The site posed a problem of charge and water. Acidic and basic side chains lay close together across its strands and loops, with helices alongside, and any charge that a binder buries needs a partner to replace the water it loses. The target was a Coenzyme Q-binding protein COQ10 START domain-containing protein from Pseudonocardiaceae, and the binder was an antibody Fv. All structures and outcomes here were computed, and none was measured.

Target sequence: MTGARYRFRSSWLLPGTVPERVFDVVTDLAGYPKWWSDVRAVRRVDDDTAELVCRSRLPFRIVVRMHRDHQDERTGLMRVRLSGDLDGTLAGAVRAAGAGTLLEITQDVQARKELLRRFDTVARPLFRANHALMMRRGHRGLSAYLA

Starting Fv: VH: QVQLQQSDAELVKPGASVKISCKASGYDITEDAIHWVKQKPEQGLEWIGYIKARSGKAKYNEKFKGKATLTADKSSSTAYMQLNSLTSEDSAVYFCKMSGADYWGQGTTLTVSS VL: DIVMTQSQKFMSTSLGNRVSVTCKASQNIKNAVAWFQQKPGQSPKTLIYSASIRISGVPDRFTGSGSGTDFTLTINNVQSEDLAEYFCQQEYTTPWTFGGGTKLEIK

Modelled complex:
Amino acid sequence: MTGARYRFRSSWLLPGTVPERVFDVVTDLAGYPKWWSDVRAVRRVDDDTAELVCRSRLPFRIVVRMHRDHQDERTGLMRVRLSGDLDGTLAGAVRAAGAGTLLEITQDVQARKELLRRFDTVARPLFRANHALMMRRGHRGLSAYLA
Amino acid sequence: QVQLQQSDAELVKPGASVKISCKASGYDITEDAIHWVKQKPEQGLEWIGYIKARSGKAKYNEKFKGKATLTADKSSSTAYMQLNSLTSEDSAVYFCKMSGADYWGQGTTLTVSS
Amino acid sequence: DIVMTQSQKFMSTSLGNRVSVTCKASQNIKNAVAWFQQKPGQSPKTLIYSASIRISGVPDRFTGSGSGTDFTLTINNVQSEDLAEYFCQQEYTTPWTFGGGTKLEIK
């Protein structure tokens, strides 16, 4: 029995910066704790994999491994496979948007079965709300970091 | 409960080959990389390489290319390191280690005696 | 390859004191440093990663600091069980490399 499936799409407008700089910062996973307060720690596992420890308002940490699947600076496209507390995919696309840059983020993830067994149908809105807050803080943090 | 169990100590002659095993229990090795580390008493620790069981992809420290071969068997949850053309310089304790989480095998002592 | 240098091979201290083990990288590795403790006859145990993040279960008296090229593991209120060898390791790029180790003696 698989965990609950979530699909998220986020659009981050980053004024006054070029796509190449946004791509470089977003693909530097080790730097995430510097600008994304919800990312407590990042540890490199191998050449293509990093482990992220994320703090949330929930009473537990979320630990996820990001496995690099595709990263192409020329096209601004990136994709990672997620494993751990969340399984699935995360994709990013960076493009110019006026005087700034637009970062499109799509996530297709399943929570682990143990998390769902402790939370019933009511847990989905709470998880979505927590995710939305984490993404808002990430957007604000990255904007401030790039300014 | 995650545990890494390595094969027993080995005493071998120069020129021989040996294959050290590292069996994981309580964990899916296809979601991690298994690293191997060499330790000599007076020379500290050296990273040998890693094997990713999901893909079969291995990465080696250049110093150990040709000396070490890393493989994994998903069905038995076991990673292997084969050491070839053994010399006294290969006498050491060898550890396997799961990435991310601090799971180290107990170590396998290799003694190459002429 | 990135060279990790621990300039002191031996250190001696008394119970309750504060000691600092240093590690220098041959190039900027940001905060990609781990610290290990190894007691005689045992496997290494990770204490700290990302220069300053303690592994769960590691006592508060162990702290890590530094960035760039200079890193420090500080042990406050040294206890008898802290008798061990301490290694730094860079996790910035392959091949991953270790410092030569610092043996801590407690008198």

Numbering runs sequentially along each chain, without an antibody numbering scheme.

## Mutant 1

The substitutions were heavy-chain Tyr50 to Leu and light-chain Thr94 to Ser. The tyrosine had rested against target Asp46, and the threonine had grazed target Asp47. Relative to the starting design, predicted affinity decreased sharply. No reliable binding mode emerged. Losing the ring beside this acidic loop was a plausible cause, though the two substitutions were not separated.

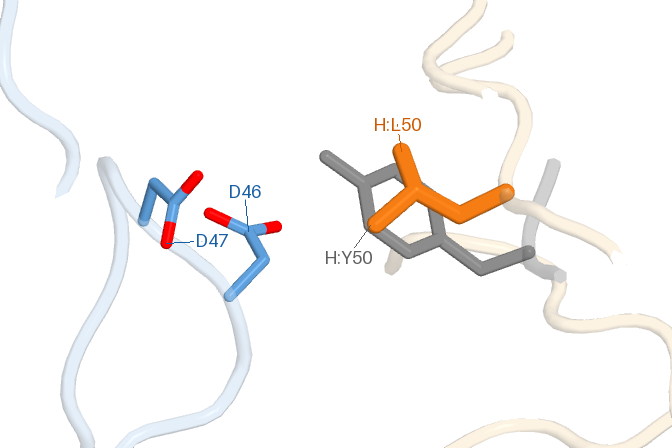
Heavy-chain Tyr50 to Leu near target Asp46 and Asp47, with the old side chain gray, the new one orange and target residues blue. Each close-up shows one of several predicted models, with close polar atoms joined by dashes; only those that persist from model to model count as bonds in the text.

## Mutant 2

Light-chain Lys30, in CDR-L1, had formed a salt bridge with target Asp28 and was changed to Trp. The modelled interface improved, making this the best design so far. The indole hydrogen-bonded to Asp28 and lay against target Ala30, Gly31, Lys34 and Tyr145, while light-chain Tyr92 gained contacts nearby. Covering this helical patch while keeping a polar partner for Asp28 probably outweighed the lost salt bridge and some lost heavy-chain hydrogen bonds.

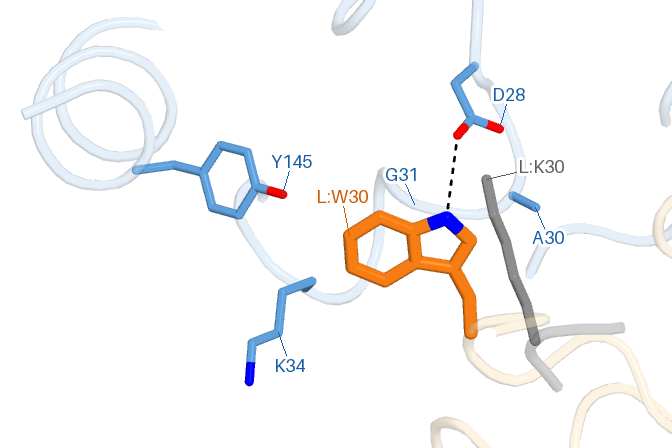
Light-chain Lys30 to Trp, with target Asp28, Ala30, Gly31, Lys34 and Tyr145.

## Mutant 3

Heavy-chain Ala33 to Ser altered a CDR-H1 residue that touched target Asp46. This was predicted to be harmless but brought no gain, and was not kept. The hydroxyl bonded to Asp46, while light-chain Glu91 lost its salt bridge to target Arg43, so the effects may have cancelled.

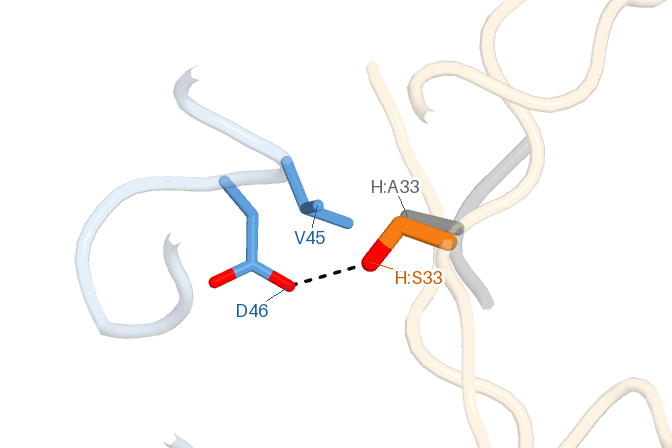
Heavy-chain Ala33 to Ser beside target Val45 and Asp46.

## Mutant 4

Heavy-chain Ala33 to Ser returned with heavy-chain Ile34 to Val and light-chain Ile53 to Met. Ala33 had touched target Asp46, Ile34 had no lasting target contact, and Ile53 had leaned on target Arg40. Predicted affinity increased, and all three were carried forward. Ser33 stayed against Asp46, Val34 made no steady contact, and Met53 reached both Arg40 and Ala41. The flexible methionine may have fitted the strand better, but its contribution was not isolated.

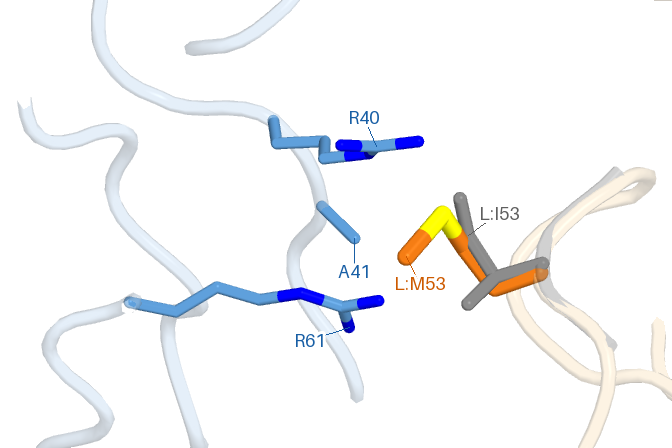
Light-chain Ile53 to Met near target Arg40, Ala41 and Arg61.

## Mutant 5

This mutant combined heavy-chain Lys57 to His, light-chain Met53 to Val and light-chain Trp96 to Gln. Lys57 had paired with target Asp48, Met53 had covered Arg40 and Ala41, and Trp96 had covered Arg44 and Val45. The set was predicted to be harmful and was discarded. His57 and Gln96 held no steady contacts, and Val53 only brushed Ala41. Any of these losses could have been responsible.

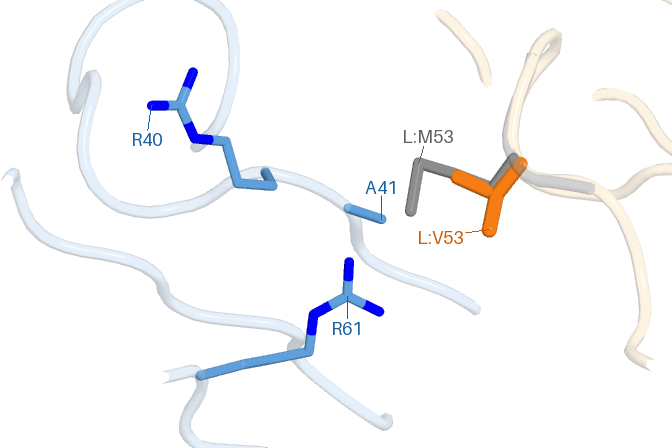
Light-chain Met53 to Val near target Arg40, Ala41 and Arg61.

## Mutant 6

Heavy-chain Ser33 to Leu was paired with light-chain Trp30 to Ile. The serine had sat against target Asp46, and the tryptophan against target Ala30, Gly31 and Lys34. The modelled interface deteriorated severely, and the Fv could not be placed with confidence. Leucine may have crowded the aspartate, and isoleucine lacked both the flat face and the hydrogen-bond donor of an indole.

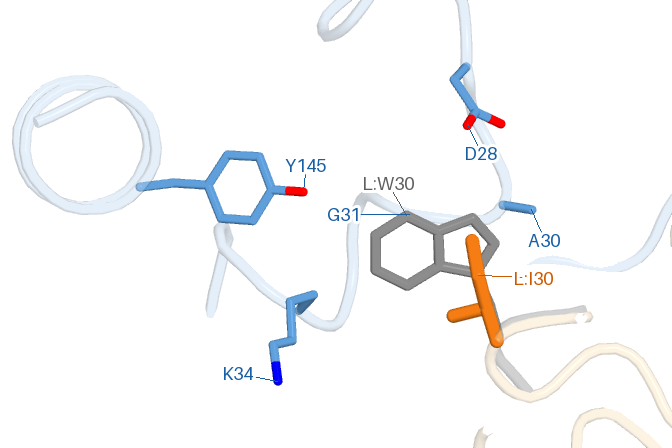
Light-chain Trp30 to Ile, overlaid on the earlier pose, with target Asp28, Ala30, Gly31, Lys34 and Tyr145.

## Mutant 7

Heavy-chain Tyr27 to Leu replaced a hydrogen-bond partner of target Arg65. Predicted affinity held roughly level, and the tyrosine was retained. Leu27 made no persistent contact, suggesting that the bond had contributed little.

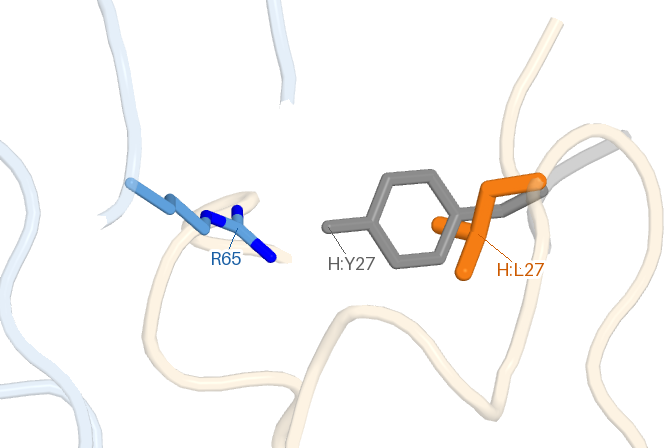
Heavy-chain Tyr27 to Leu near target Arg65.

## Mutant 8

The substitutions were heavy-chain Asp32 to Arg and heavy-chain Asp102 to Ser. These aspartates had formed salt bridges with target Arg65 and Arg43, respectively. The pair was predicted to be very harmful and gave no dependable complex. Removing both counter-charges while adding a positive one probably left the target's arginines poorly matched.

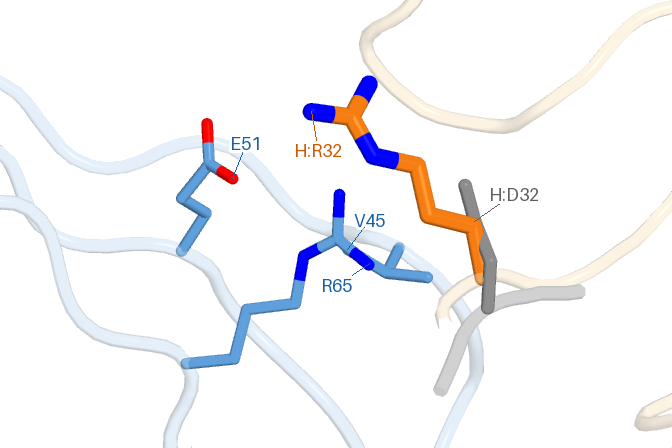
Heavy-chain Asp32 to Arg, overlaid on the earlier pose, with target Val45, Glu51 and Arg65.

## Mutant 9

Heavy-chain Tyr50 to Asn accompanied heavy-chain Gly100 to Arg. Tyr50 had lain against target Asp46 and Asp47, hydrogen-bonding to the latter, while Gly100 had skimmed target Arg43, Val45, Glu51 and Arg65. A large decrease in predicted affinity followed, with no settled orientation. The missing ring, or a new positive charge near two arginines, could have explained it.

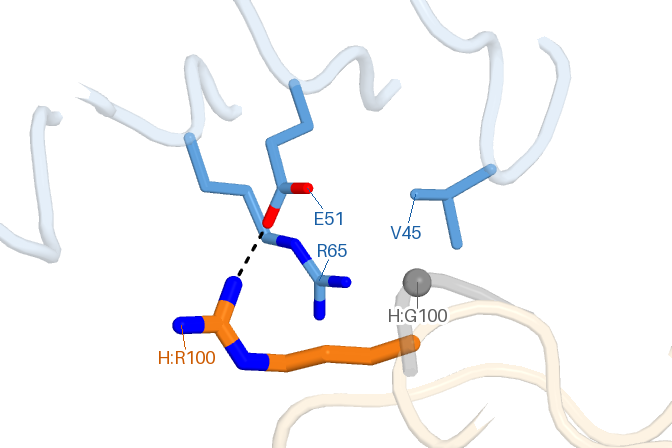
Heavy-chain Gly100 to Arg near target Val45, Glu51 and Arg65.

## Mutant 10

Here the changes were heavy-chain Ala101 to Gln and light-chain Thr94 to His. Ala101 had lightly touched target Arg65, and Thr94 had hydrogen-bonded to target Asp47. The modelled interface deteriorated, so neither was kept. Gln101 found no stable partner. His94 kept the bond and touched Asp46, but light-chain Tyr92 lost its backbone bond to target Arg44, perhaps because the larger ring shifted CDR-L3.

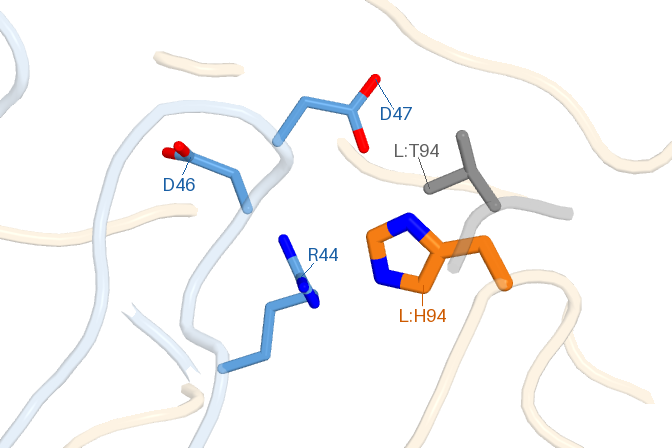
Light-chain Thr94 to His, with target Arg44, Asp46 and Asp47.

## Mutant 11

Heavy-chain Lys59 to Tyr was combined with light-chain Asn31 to Tyr. The lysine had paired with target Asp47, whereas the asparagine had no steady contact. Predicted affinity decreased steeply, and no credible arrangement was found. The lost charge pair or crowding by either ring might have been the cause.

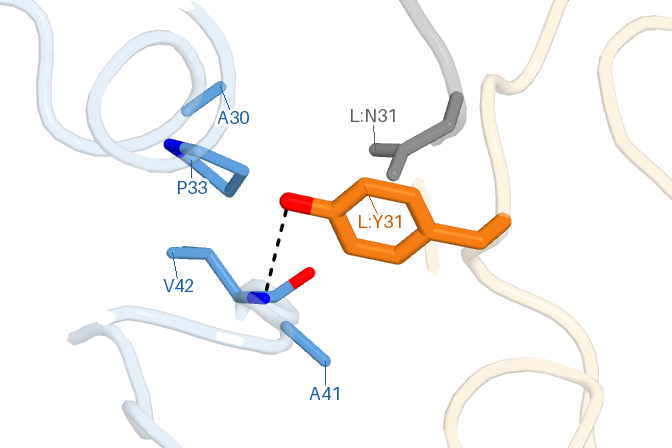
Light-chain Asn31 to Tyr near target Ala30, Pro33, Ala41 and Val42.

## Mutant 12

This mutant carried heavy-chain Arg54 to Gly and heavy-chain Gly100 to Ile. Arg54 had pressed against the like-charged target Arg81, and Gly100 had made only glancing contacts. Together they were predicted to be helpful, giving a new best design so far. Gly54 had no regular target contact, while Ile100 nestled against target Val45, Glu51 and Arg65. Relieved repulsion and a filled gap beneath CDR-H3 were both reasonable explanations.

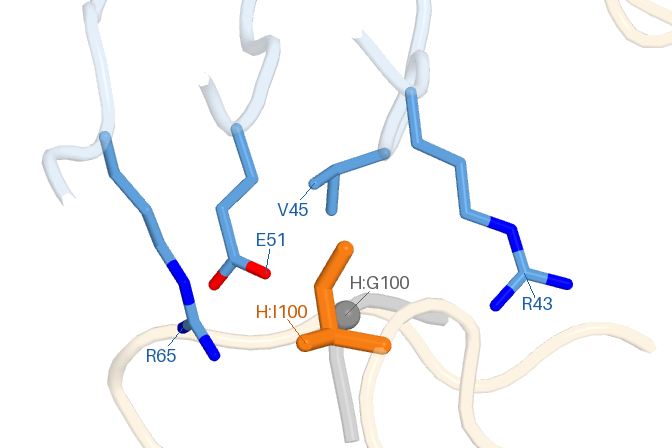
Heavy-chain Gly100 to Ile among target Arg43, Val45, Glu51 and Arg65.

## Mutant 13

Heavy-chain Ile100 to Pro came with light-chain Trp30 to Tyr. Ile100 had contacted target Val45, Glu51 and Arg65, and Trp30 had spanned the helical patch. The modelled interface was about as good as before, and the pair was not adopted. Pro100 preserved the packing and added a backbone bond to target Arg43. Tyr30 still bonded to target Asp28 and covered Ala30 and Gly31, but missed Lys34 and Tyr145. Both replacements apparently kept the essential chemistry, although a gain could have masked a loss.

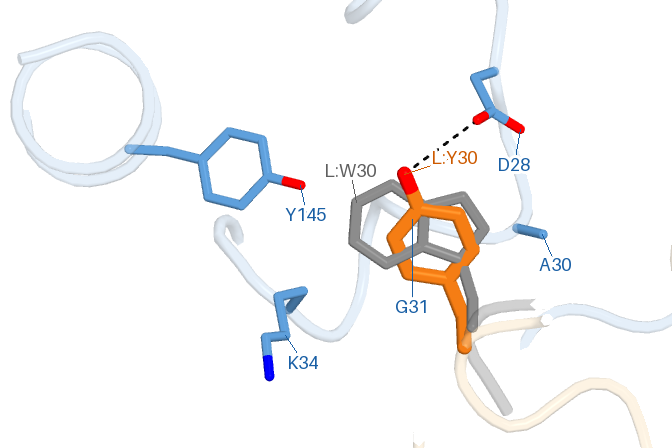
Light-chain Trp30 to Tyr, with target Asp28, Ala30, Gly31, Lys34 and Tyr145.

## Mutant 14

The substitutions were heavy-chain Ser99 to Pro and light-chain Asn31 to Ser. Ser99 had touched target Val45 and bonded to its backbone, while Asn31 had brushed target Ala30 and Pro33. Predicted affinity increased, and both joined the best design so far. Pro99 rested on Val45 and made a backbone bond to target Arg43, while Ser31 held no contact. Light-chain Glu91 lost its salt bridge to Arg43, but heavy-chain Lys97 no longer lay near that like charge. Proline may have stiffened CDR-H3 usefully, though it was not tested alone.

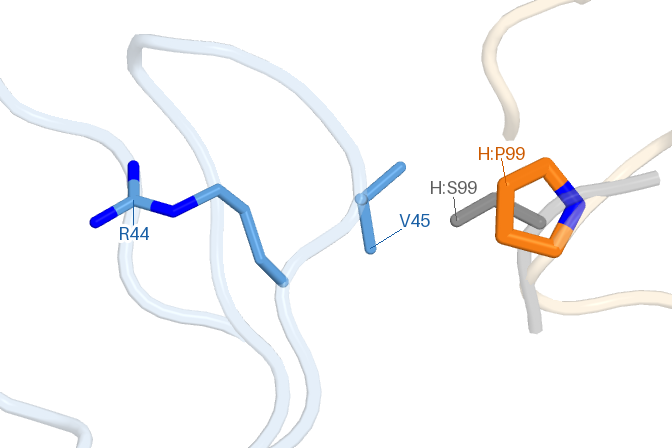
Heavy-chain Ser99 to Pro beside target Arg44 and Val45.

## Mutant 15

Light-chain Thr94 to Arg changed a hydrogen-bond partner of target Asp47. The substitution was predicted to be harmful and was dropped. Arg94 formed a salt bridge with Asp47, but heavy-chain Lys59 lost its own, and light-chain Trp30 lost contact with target Asp28 and Ala30. The arginine seemed to displace an existing partner and disturb the wider fit.

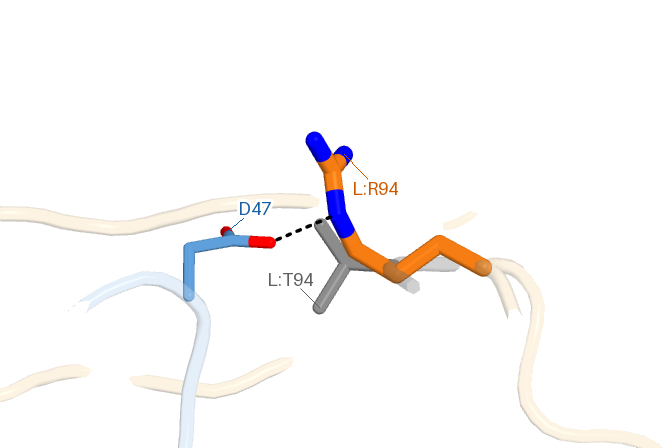
Light-chain Thr94 to Arg beside target Asp47.

## Mutant 16

This mutant combined heavy-chain His35 to Leu, heavy-chain Pro99 to Tyr and light-chain Tyr49 to Trp. His35 had bonded to the backbone of target Val45, Pro99 had contacted Val45 and Arg43, and Tyr49 had lain against Arg43. The modelled interface deteriorated greatly, leaving the binding mode uncertain. A lost hydrogen bond and added bulk probably spoiled the fit along this strand.

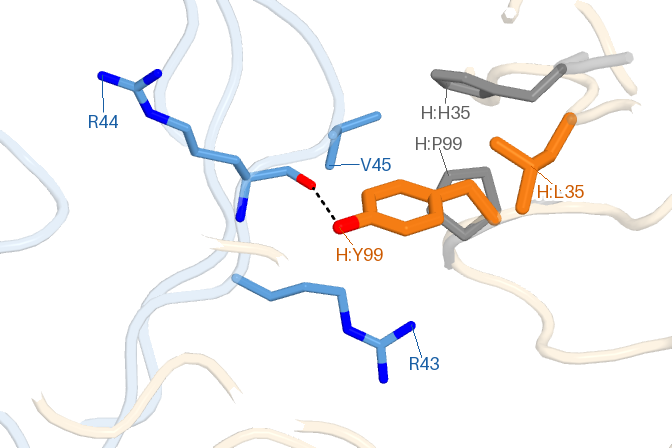
Heavy-chain Pro99 to Tyr and His35 to Leu, with target Arg43, Arg44 and Val45.

## Mutant 17

Heavy-chain Tyr50 to Arg was joined by light-chain Tyr49 to Arg and light-chain Ser50 to Gly. The tyrosines had covered the target's acidic loop and Arg43, respectively, and the serine had bonded to the backbone of target Val42. The combination was predicted to be strongly harmful, and no trustworthy complex resulted. Arg49 may have repelled Arg43, but the loss of two rings and a hydroxyl could also have mattered.

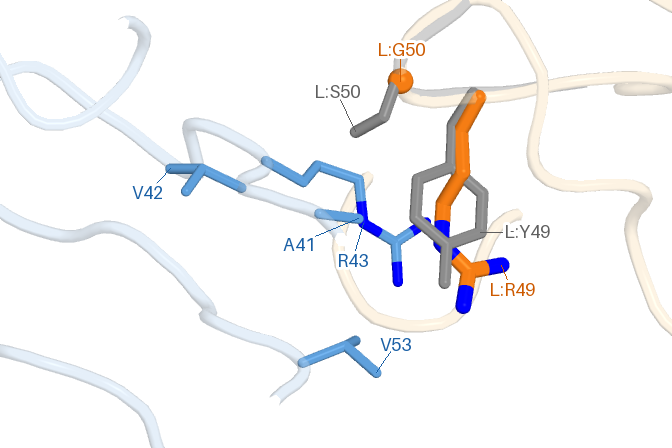
Light-chain Tyr49 to Arg and Ser50 to Gly, overlaid on the earlier pose, with target Ala41, Val42, Arg43 and Val53.

## What the predictions favored

Mutant 14 was the best overall, with a confidently modelled interface and a predicted affinity far above that of the starting design. It carried heavy-chain Ser33, Val34, Gly54, Pro99 and Ile100, and light-chain Trp30, Ser31 and Met53.

Final Fv: VH: QVQLQQSDAELVKPGASVKISCKASGYDITEDSVHWVKQKPEQGLEWIGYIKAGSGKAKYNEKFKGKATLTADKSSSTAYMQLNSLTSEDSAVYFCKMPIADYWGQGTTLTVSS VL: DIVMTQSQKFMSTSLGNRVSVTCKASQNIWSAVAWFQQKPGQSPKTLIYSASMRISGVPDRFTGSGSGTDFTLTINNVQSEDLAEYFCQQEYTTPWTFGGGTKLEIK

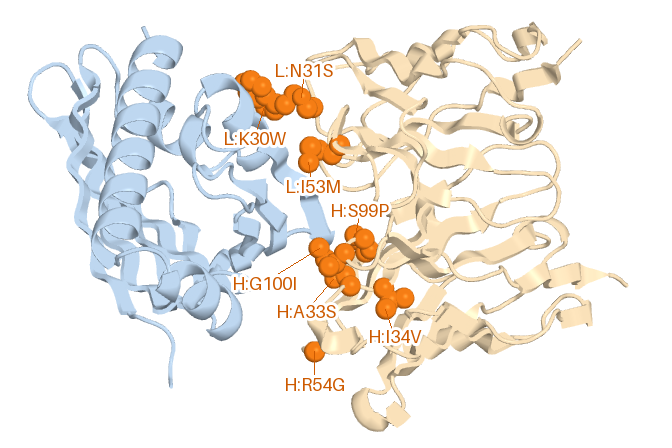
The final complex, with the target pale blue, the binder pale orange and side chains that differ from the start as orange spheres.

On the helical patch by target Asp28, the predictions favored an aromatic hydrogen-bond donor at light-chain position 30, the one place where a lone substitution helped. Around target Val45 they favored compact nonpolar residues at heavy-chain positions 99 and 100. Heavy-chain His35 and light-chain Ser50 bonded to that strand's backbone, while light-chain Met53, Tyr49 and Trp96 covered target Arg40, Arg43 and Arg44, respectively.

At target Asp46 to Asp48, the favored design kept heavy-chain Tyr50, lysines at heavy-chain positions 52, 57 and 59, and small hydroxyl side chains at heavy-chain 33 and light-chain 94. Heavy-chain Asp102 and Glu31 supplied negative charges for target Arg43 and Arg65.

The predictions argued against a further arginine at target Asp47. Less directly, since those substitutions came in groups, they disfavored replacing heavy-chain Tyr50, removing established counter-charges, and placing positive charges near the target's arginines.